# Reshaping a nanobody against a cyclophilin-like domain

The nanobody covered a surface rich in aromatic side chains, where strands bearing tryptophan, tyrosine and phenylalanine lay beside loops bearing methionine and alanine. This surface belonged to a cyclophilin TM1367-like domain-containing protein from Nitrospirota. All structures and outcomes described here came from computed predictions of the interface, not from measurements of binding.

Target sequence: MTAPAKRIRIIIGGVRLEAELRKTKTADEVYAALPVTAAISTWGEEFYFPISGVRDYRETATTQVKVGDIAFWGAGKVLAIFFGRTPMSVGIDPVPADRVNIIGTIIGDATKLRQVMDVATIQLEPV

Starting nanobody: QVQLVESGGGLVQPGRSLRLSCAASGYSSNFLYMAWYRQAPGKQRELVASILHNGWTDYADSVKGRFTISRDNGKNTVYLQMNSLKPEDTAVYYCNVDSNSYWGQGTQVTVSS

Predicted structure:
């Protein structure tokens, strides 16, 4: 029996979502850095924003992500949240600009984030 | 496929300036990540500076305060303003975008009296 997966809350304007973190060292460091309030940047249907104090242990290094994934991109020192196609997408799935380390996944419908693409600030907090 | 064309290198005396340019073309109108790398003879290619689509920059410690990276998203072009050049800056300079594994020819910068 292992400890339960950690959960976080994502708040952007009127949208509140929860995500389950992976049981990885990088995800644990992300959790330990919470709460985070940051300015959001967009790149297609991807939000990205800074997070400090996180080391990328590279448990995954992949360009294969899906809608709802949350990933750490060490080169940019950012978290990314994928909720649809990015400028690199060929099909319907998101494609990140570089290999990313997936640290968690949104529970439920991440496409609700399309409603808040004009909102300037994201909050992440532990559940 | 991404095409990268570096320009602006040359031979200059220490303390002088150069401005490098790199035009990127290919799959996207806006790359998320654009960067300058350099490679001196016998050394591994190293990151010099990077800039994200939103304008955030990062620099190698050896160039902080002397080099400035910038980009023009409308032209898919990244620039490197190199001030106070030192002989240690001598290298072939390359740009790259996103996770692209394709590299151009680079542009030679030589800092020598």
């Amino acid at each position: 029996m292992t400890a339960p997966a950690k959960r976080i809350r994502i708040i952007i304007g009127g949208v509140r979502l929860e995500a389950e973190l992976r049981k990885t060292k990088t995800a644990d460091e992300v959790y330990a850095a919470l709460p985070v309030t940051a300015a959001i940047s967009t790149w297609g249907e991807e939000f990205y924003f800074p997070i400090s104090g996180v080391r990328d242990y590279r448990e995954t290094a992949t360009t294969q992500v899906k809608v709802g994934d949350i990933a750490f991109w060490g080169a940019g020192k950012v978290l990314a949240i994928f909720f649809g196609r990015t400028p690199m997408s060929v099909g319907i799935d998101p494609v990140p600009a570089d290999r990313v380390n997936i640290i968690g996944t949104i529970i439920g419908d991440a496409t609700k984030l399309r409603q808040v693409m004009d909102v300037a600030t994201i909050q992440l907090e532990p559940v | 496929q991404v095409q990268l064309v570096e320009s602006g290198g040359g031979l200059v005396q220490p303390g002088r300036s150069l401005r490098l340019s790199c035009a990127a073309s290919g799959y996207s109108s806006n790359f998320l990540y654009m960067a300058w790398y350099r490679q001196a003879p016998g050394k591994q290619r190293e990151l010099v500076a990077s800039i994200l689509h939103n304008g955030w920059t990062d620099y190698a410690d050896s160039v902080k305060g002397r080099f400035t990276i910038s980009r023009d998203n409308g032209k898919n072009t990244v620039y490197l303003q190199m001030n106070s050049l030192k002989p240690e800056d001598t290298a072939v300079y390359y740009c790259n975008v996103d996770s692209n594994s394709y590299w151009g020819q680079g542009t030679q910068v030589t800092v020598s009296s």

Numbering runs sequentially along each chain, without an antibody scheme. In the binder's CDR1 loop, Y27 lay against target M88, L32 against target W43, Y48 and A97, and Y33 against target W73. In CDR2, L52 also met target W73, N54 hydrogen-bonded to target S41, and W56 covered target Y48, F49, P50 and V78. In CDR3, D98 touched target M88 and A97.

Each mutant was made from, and compared with, the best design so far, called the reference. All replacements were in the binder.

## Mutant 1: Y33W

Y33W was predicted to impair binding. Binder Y33 had rested on target W73. Tryptophan offered a broader ring system, but the mutant could not be placed reliably on the target, suggesting that the extra bulk did not suit these surroundings.

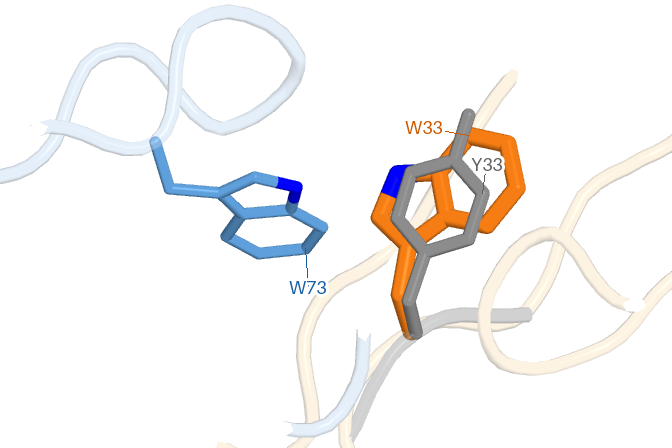
Y33W beside target W73, with the old side chain gray, the new one orange and the target blue. Here and below, any dashes link polar atoms that lie close in one sampled model; a bond that most other predictions lack is treated as absent in the text.

## Mutant 2: Y27Q and L32I

With Y27Q and L32I together, computed binding went down. Glutamine removed the ring that had met target M88, while isoleucine moved a branch point within the contact with target W43, Y48 and A97. No dependable pose emerged, and either replacement could have been responsible.

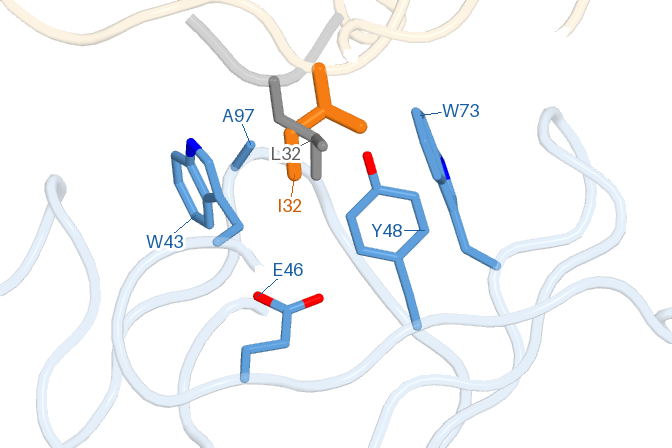
L32I among target W43, E46, Y48, W73 and A97.

## Mutant 3: Y33H

The Y33H mutant was predicted to bind more weakly. Histidine is smaller and more polar than tyrosine and may have covered target W73 less well, although the pose was too uncertain to show this. The starting design remained the reference.

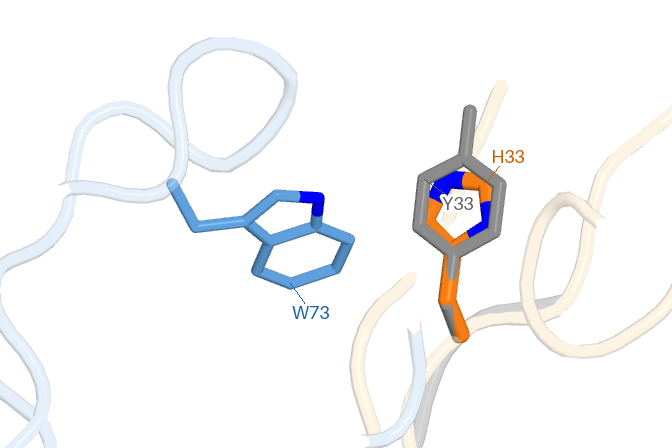
Y33H beside target W73, laid onto the reference pose.

## Mutant 4: N30D and L52F

N30D and L52F together were predicted to improve binding. Whereas binder L52 had reached only target W73, F52 also met target Y48, G76 and V78. Binder D30 kept the backbone hydrogen bond to target W43 and added contact with target P87.

Neighbouring contacts shifted too. Binder W56 left target V78 and gained target A39, I40 and S41, while binder N54 lost its packing and backbone hydrogen bond with target Y48. Phenylalanine plausibly filled a hydrophobic space more completely, but neither replacement was tested alone. Both were carried into the new reference.

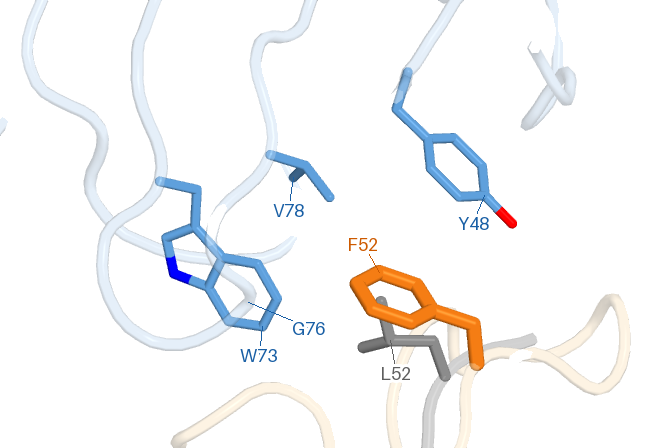
L52F among target Y48, W73, G76 and V78.

## Mutant 5: D30L, L32V, H53N and N54Y

On combining D30L, L32V, H53N and N54Y, the modelled interface deteriorated sharply. Binder D30, L32 and H53 had all engaged target W43, and binder N54 had hydrogen-bonded to target S41. A shorter side chain at 32 or a bulky ring at 54 could have disturbed this region, but no reliable pose remained and the effects could not be separated.

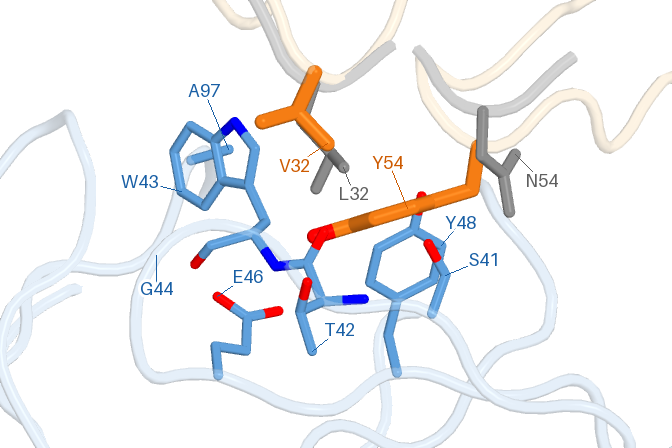
L32V and N54Y near target S41, W43, Y48 and A97, laid onto the reference pose.

## Mutant 6: S99K

S99K was predicted to impair binding severely. The small serine in the binder's CDR3 had sat against target W73. Lysine left the binder without a settled position, perhaps because a long, positively charged side chain was hard to accommodate beside that ring.

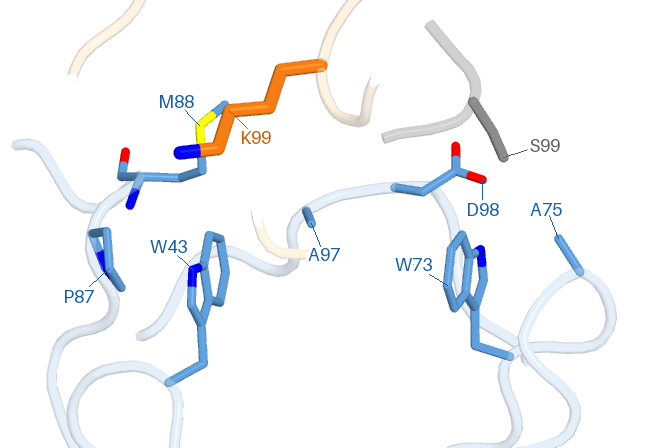
S99K near target W73, A75, A97 and D98, laid onto the reference pose.

## Mutant 7: L32D

Computed binding went down steeply with L32D. Leucine had supplied a nonpolar partner for target W43, Y48 and A97, and the mutant yielded no trustworthy complex. A likely reason was the cost of stripping water from a carboxylate to set it against such hydrophobic neighbours.

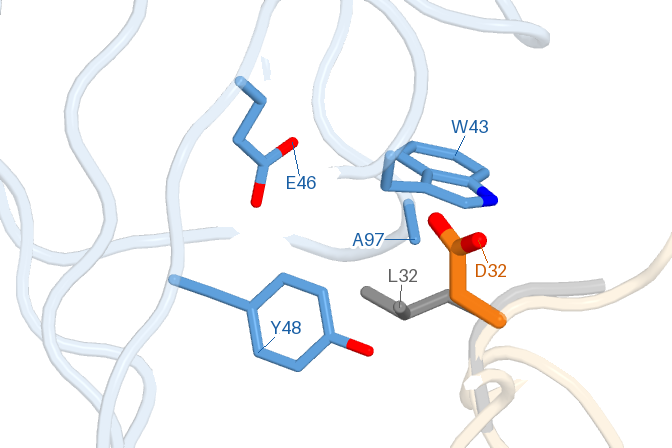
L32D among target W43, E46, Y48 and A97, laid onto the reference pose.

## Mutant 8: N54Q

The N54Q mutant was predicted to bind far worse. Binder N54 had both touched and hydrogen-bonded to target S41, whereas the contacts of Q54 could not be established. Glutamine carries the same amide one methylene farther out, so the result suggested that reach mattered here.

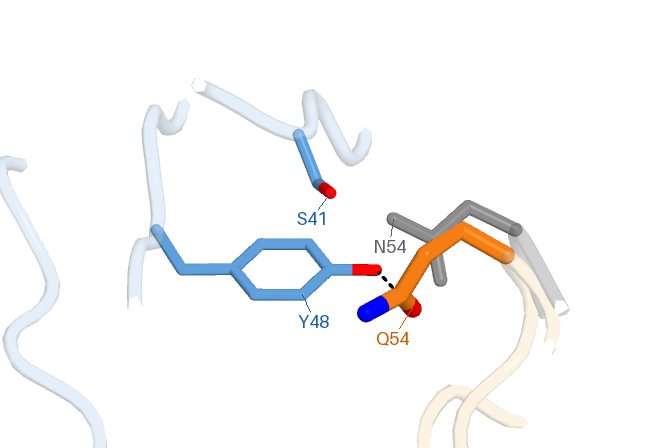
N54Q beside target S41 and Y48.

## Mutant 9: D30I, H53T, W56V and D58E

Together, D30I, H53T, W56V and D58E were predicted to impair binding greatly. Valine could hardly span the area that binder W56 had covered, from target A39 to S41 and Y48 to P50. The other replacements altered residues contacting target W43 and P87 and forming a salt bridge with target K77. The pose became uncertain, and no single cause was isolated.

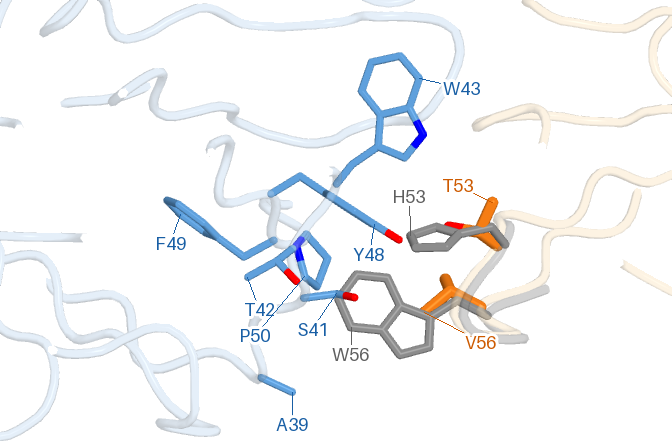
W56V and H53T near target A39, S41, W43, Y48 and P50, laid onto the reference pose.

## Mutant 10: Y33W

With Y33W, the nanobody was now predicted to bind far more tightly, and this mutant became the reference. Binder Y33 had contacted target W73 and hydrogen-bonded to the backbone of target A75. W33 kept only the W73 contact, so the contacts alone did not explain the gain.

The same replacement had been unfavourable in mutant 1, before D30 and F52 were present in the binder. Its effect therefore depended on one or both of them. Possibly F52, which shared target W73, seated the binder in a way that suited the larger ring.

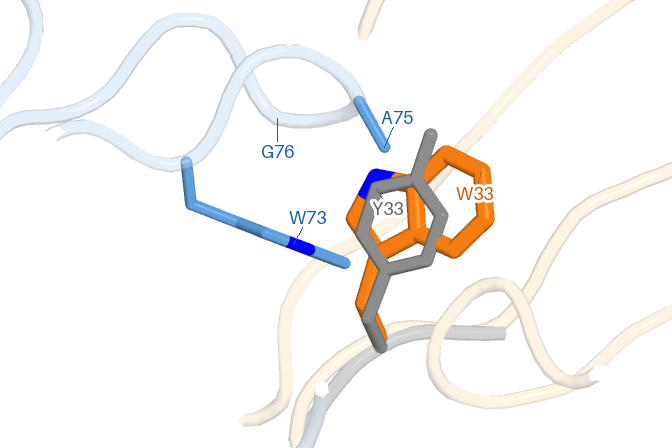
Y33W beside target W73, A75 and G76.

## Mutant 11: W56F

The modelled interface deteriorated greatly with W56F. Binder W56 had stretched across target A39, I40, S41, Y48, F49 and P50. Phenylalanine preserved aromatic character but gave no convincing pose, suggesting that a single ring was too small for this patch.

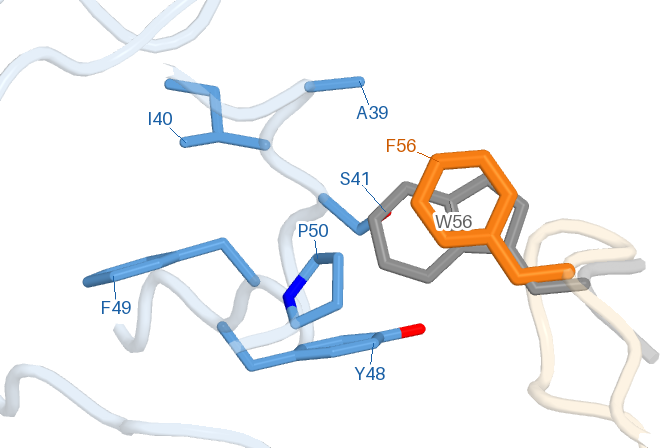
W56F against target A39, I40, S41, Y48, F49 and P50.

## Mutant 12: D30L, F31S, N54L and D98Y

The mutant carrying D30L, F31S, N54L and D98Y was predicted to bind much more weakly. In the reference, binder N54 hydrogen-bonded to target S41 and Y48, which a leucine side chain could not do. Binder D30 met target P87, binder F31 grazed target W43, and binder D98 lay against target A97. Lost hydrogen bonds were only one possible reason why the mutant could not be positioned.

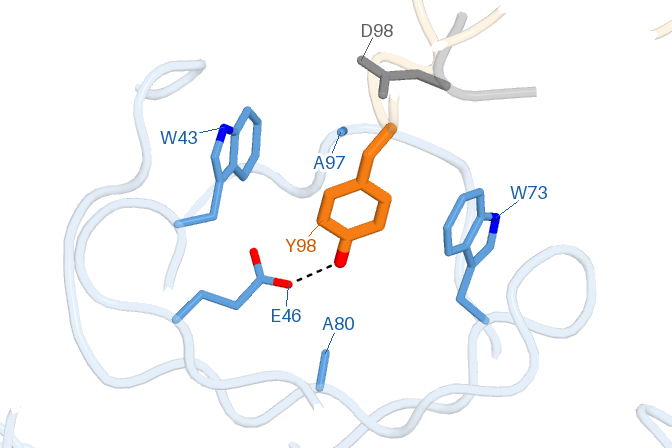
D98Y near target W43, E46, W73, A80 and A97.

## Mutant 13: W56Y and D98F

Pairing W56Y with D98F sent computed binding far down. Tyrosine shrank the ring system lying over target Y48 and its neighbours, while phenylalanine put bulk in place of a charge beside target A97. No clear binding mode emerged. The result was consistent with W56F, although D98F could also have contributed.

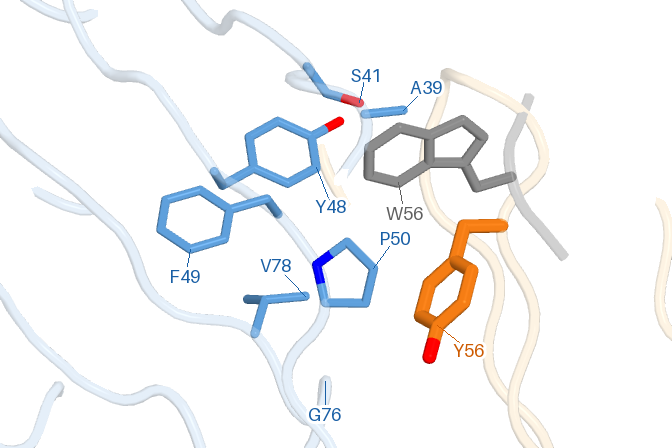
W56Y near target A39, S41, Y48, F49 and P50.

## Mutant 14: D98N

The D98N mutant was predicted to bind worse. Both the old and new side chains rested on target A97, so the contacts did not account for the difference. Because the two are similar in shape, the negative charge may have been useful.

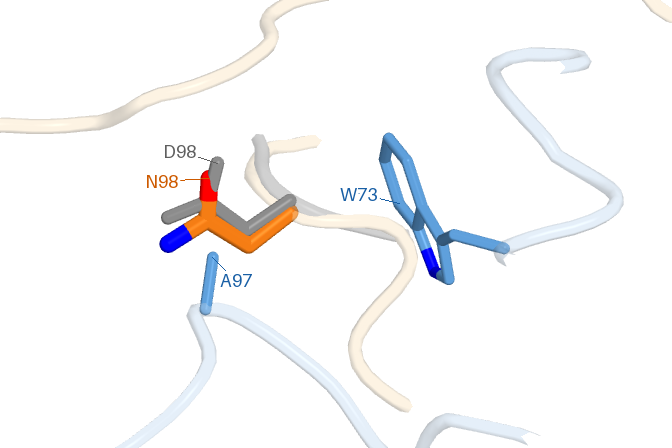
D98N beside target W73 and A97.

## Mutant 15: F52Y

F52Y was predicted to impair binding severely. Binder F52 had nestled among target Y48, W73, G76 and V78, and adding a hydroxyl left the pose undetermined. This largely nonpolar site, which had accepted leucine and phenylalanine, probably lacked the room or a hydrogen-bonding partner for that group.

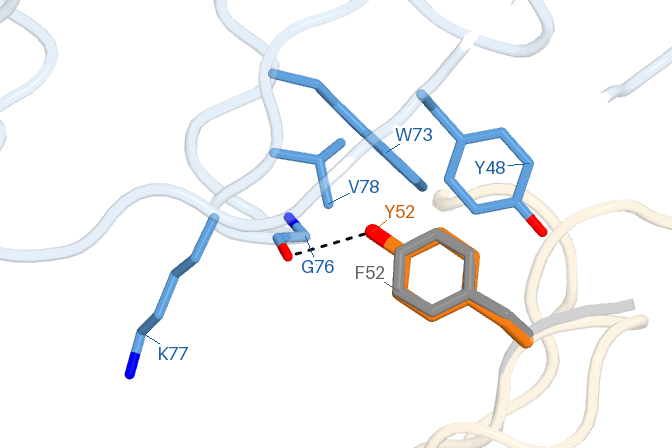
F52Y among target Y48, W73, G76, K77 and V78.

## Mutant 16: D30N, W33Y, F52L and S101D

With D30N, W33Y, F52L and S101D, the modelled interface deteriorated sharply. This was the starting sequence again except for binder D101, which made no lasting target contact. Binder L52 reached only target W73, and binder W56 lost target A39, I40 and S41, while binder positions 30 and 33 kept their partners.

Binder L32 gained contact with target W73, and binder S99 a hydrogen bond to target D98, but these evidently did not compensate. The result supported the earlier replacements as a group.

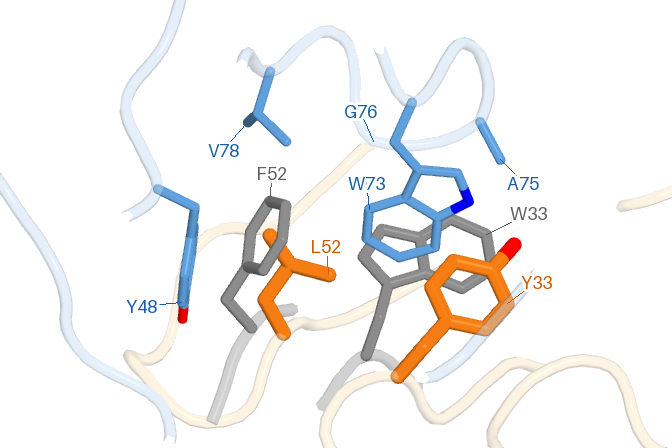
F52L and W33Y among target Y48, W73, A75, G76 and V78.

## Mutant 17: Y27Q, S29N, S99A and S101E

Computed binding went up with Y27Q, S29N, S99A and S101E, and all were carried into the new reference. Binder Q27 gave up the contact with target M88, and binder positions 29 and 101 had no persistent partners before or after. Binder A99, like the serine, only brushed target W73, A75 and D98. Elsewhere, binder W33 gained contact with target A75.

These small shifts did not clearly explain the gain or single out a replacement. The tolerance of Y27Q hinted that L32I had been the liability in mutant 2, though the backgrounds differed.

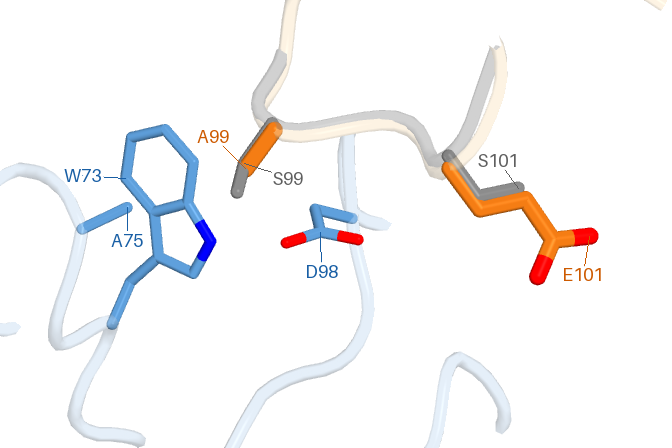
S99A and S101E with target W73, A75 and D98.

## Mutant 18: A99M

A99M was predicted to impair binding. Methionine settled against target A97 and D98, which alanine had scarcely reached, yet the added contact brought no net benefit. Taken with S99K, this suggested that binder position 99 suited a small side chain.

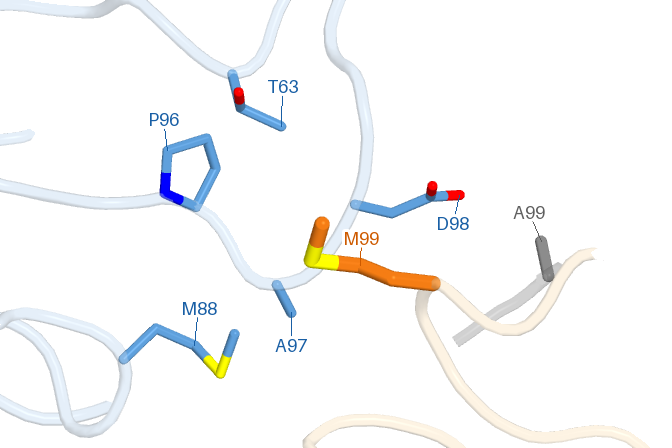
A99M near target M88, P96, A97 and D98, with the reference binder laid onto the new pose.

## Mutant 19: L32D

The L32D mutant was again predicted to bind far more weakly. Binder L32 still met target W43, Y48 and A97 in the reference, and aspartate again left no credible pose. The intervening replacements had apparently not relieved the need for a nonpolar side chain here.

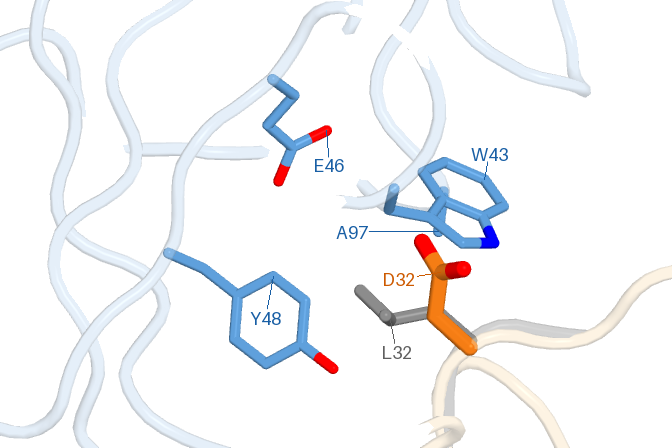
L32D among target W43, E46, Y48 and A97, laid onto the reference pose.

## The resulting design

Mutant 17 was the best design overall, differing from the start by Y27Q, S29N, N30D, Y33W, L52F, S99A and S101E. It was predicted to bind far better than the starting nanobody, with moderate confidence in the modelled interface.

Final sequence: QVQLVESGGGLVQPGRSLRLSCAASGQSNDFLWMAWYRQAPGKQRELVASIFHNGWTDYADSVKGRFTISRDNGKNTVYLQMNSLKPEDTAVYYCNVDANEYWGQGTQVTVSS

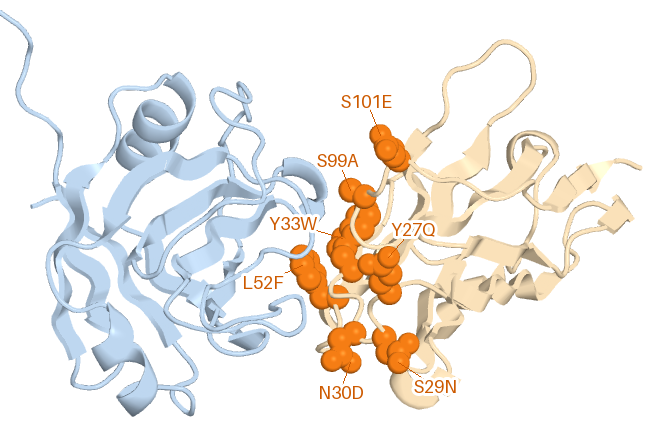
The whole final complex, with the target pale blue, the binder pale orange and side chains that differ from the start as orange spheres.

## What the predictions favoured

The predictions favoured closely fitted hydrophobic side chains over target W43, Y48 and W73. On the binder, this meant leucine at 32, phenylalanine at 52 and tryptophan at 56. Tryptophan at 33 was favoured only once D30 and F52 were present, showing that a rejected replacement can deserve another test after its surroundings change.

Around this core, the preferred binder kept a short amide at 54 for hydrogen bonds to target S41 and Y48. It also had aspartate at 98 and a small residue at 99. Binder D30 touched target P87 and binder D58 paired with target K77, although neither position was tested alone.

The predictions argued against a negative charge at binder position 32, histidine at 33, a hydroxyl on the ring at 52, a longer amide at 54, a smaller ring at 56, a neutral amide at 98 and long side chains at 99. Even conservative replacements were costly at 52, 54 and 56, where the modelled surface appeared to require a particular shape as well as suitable chemistry.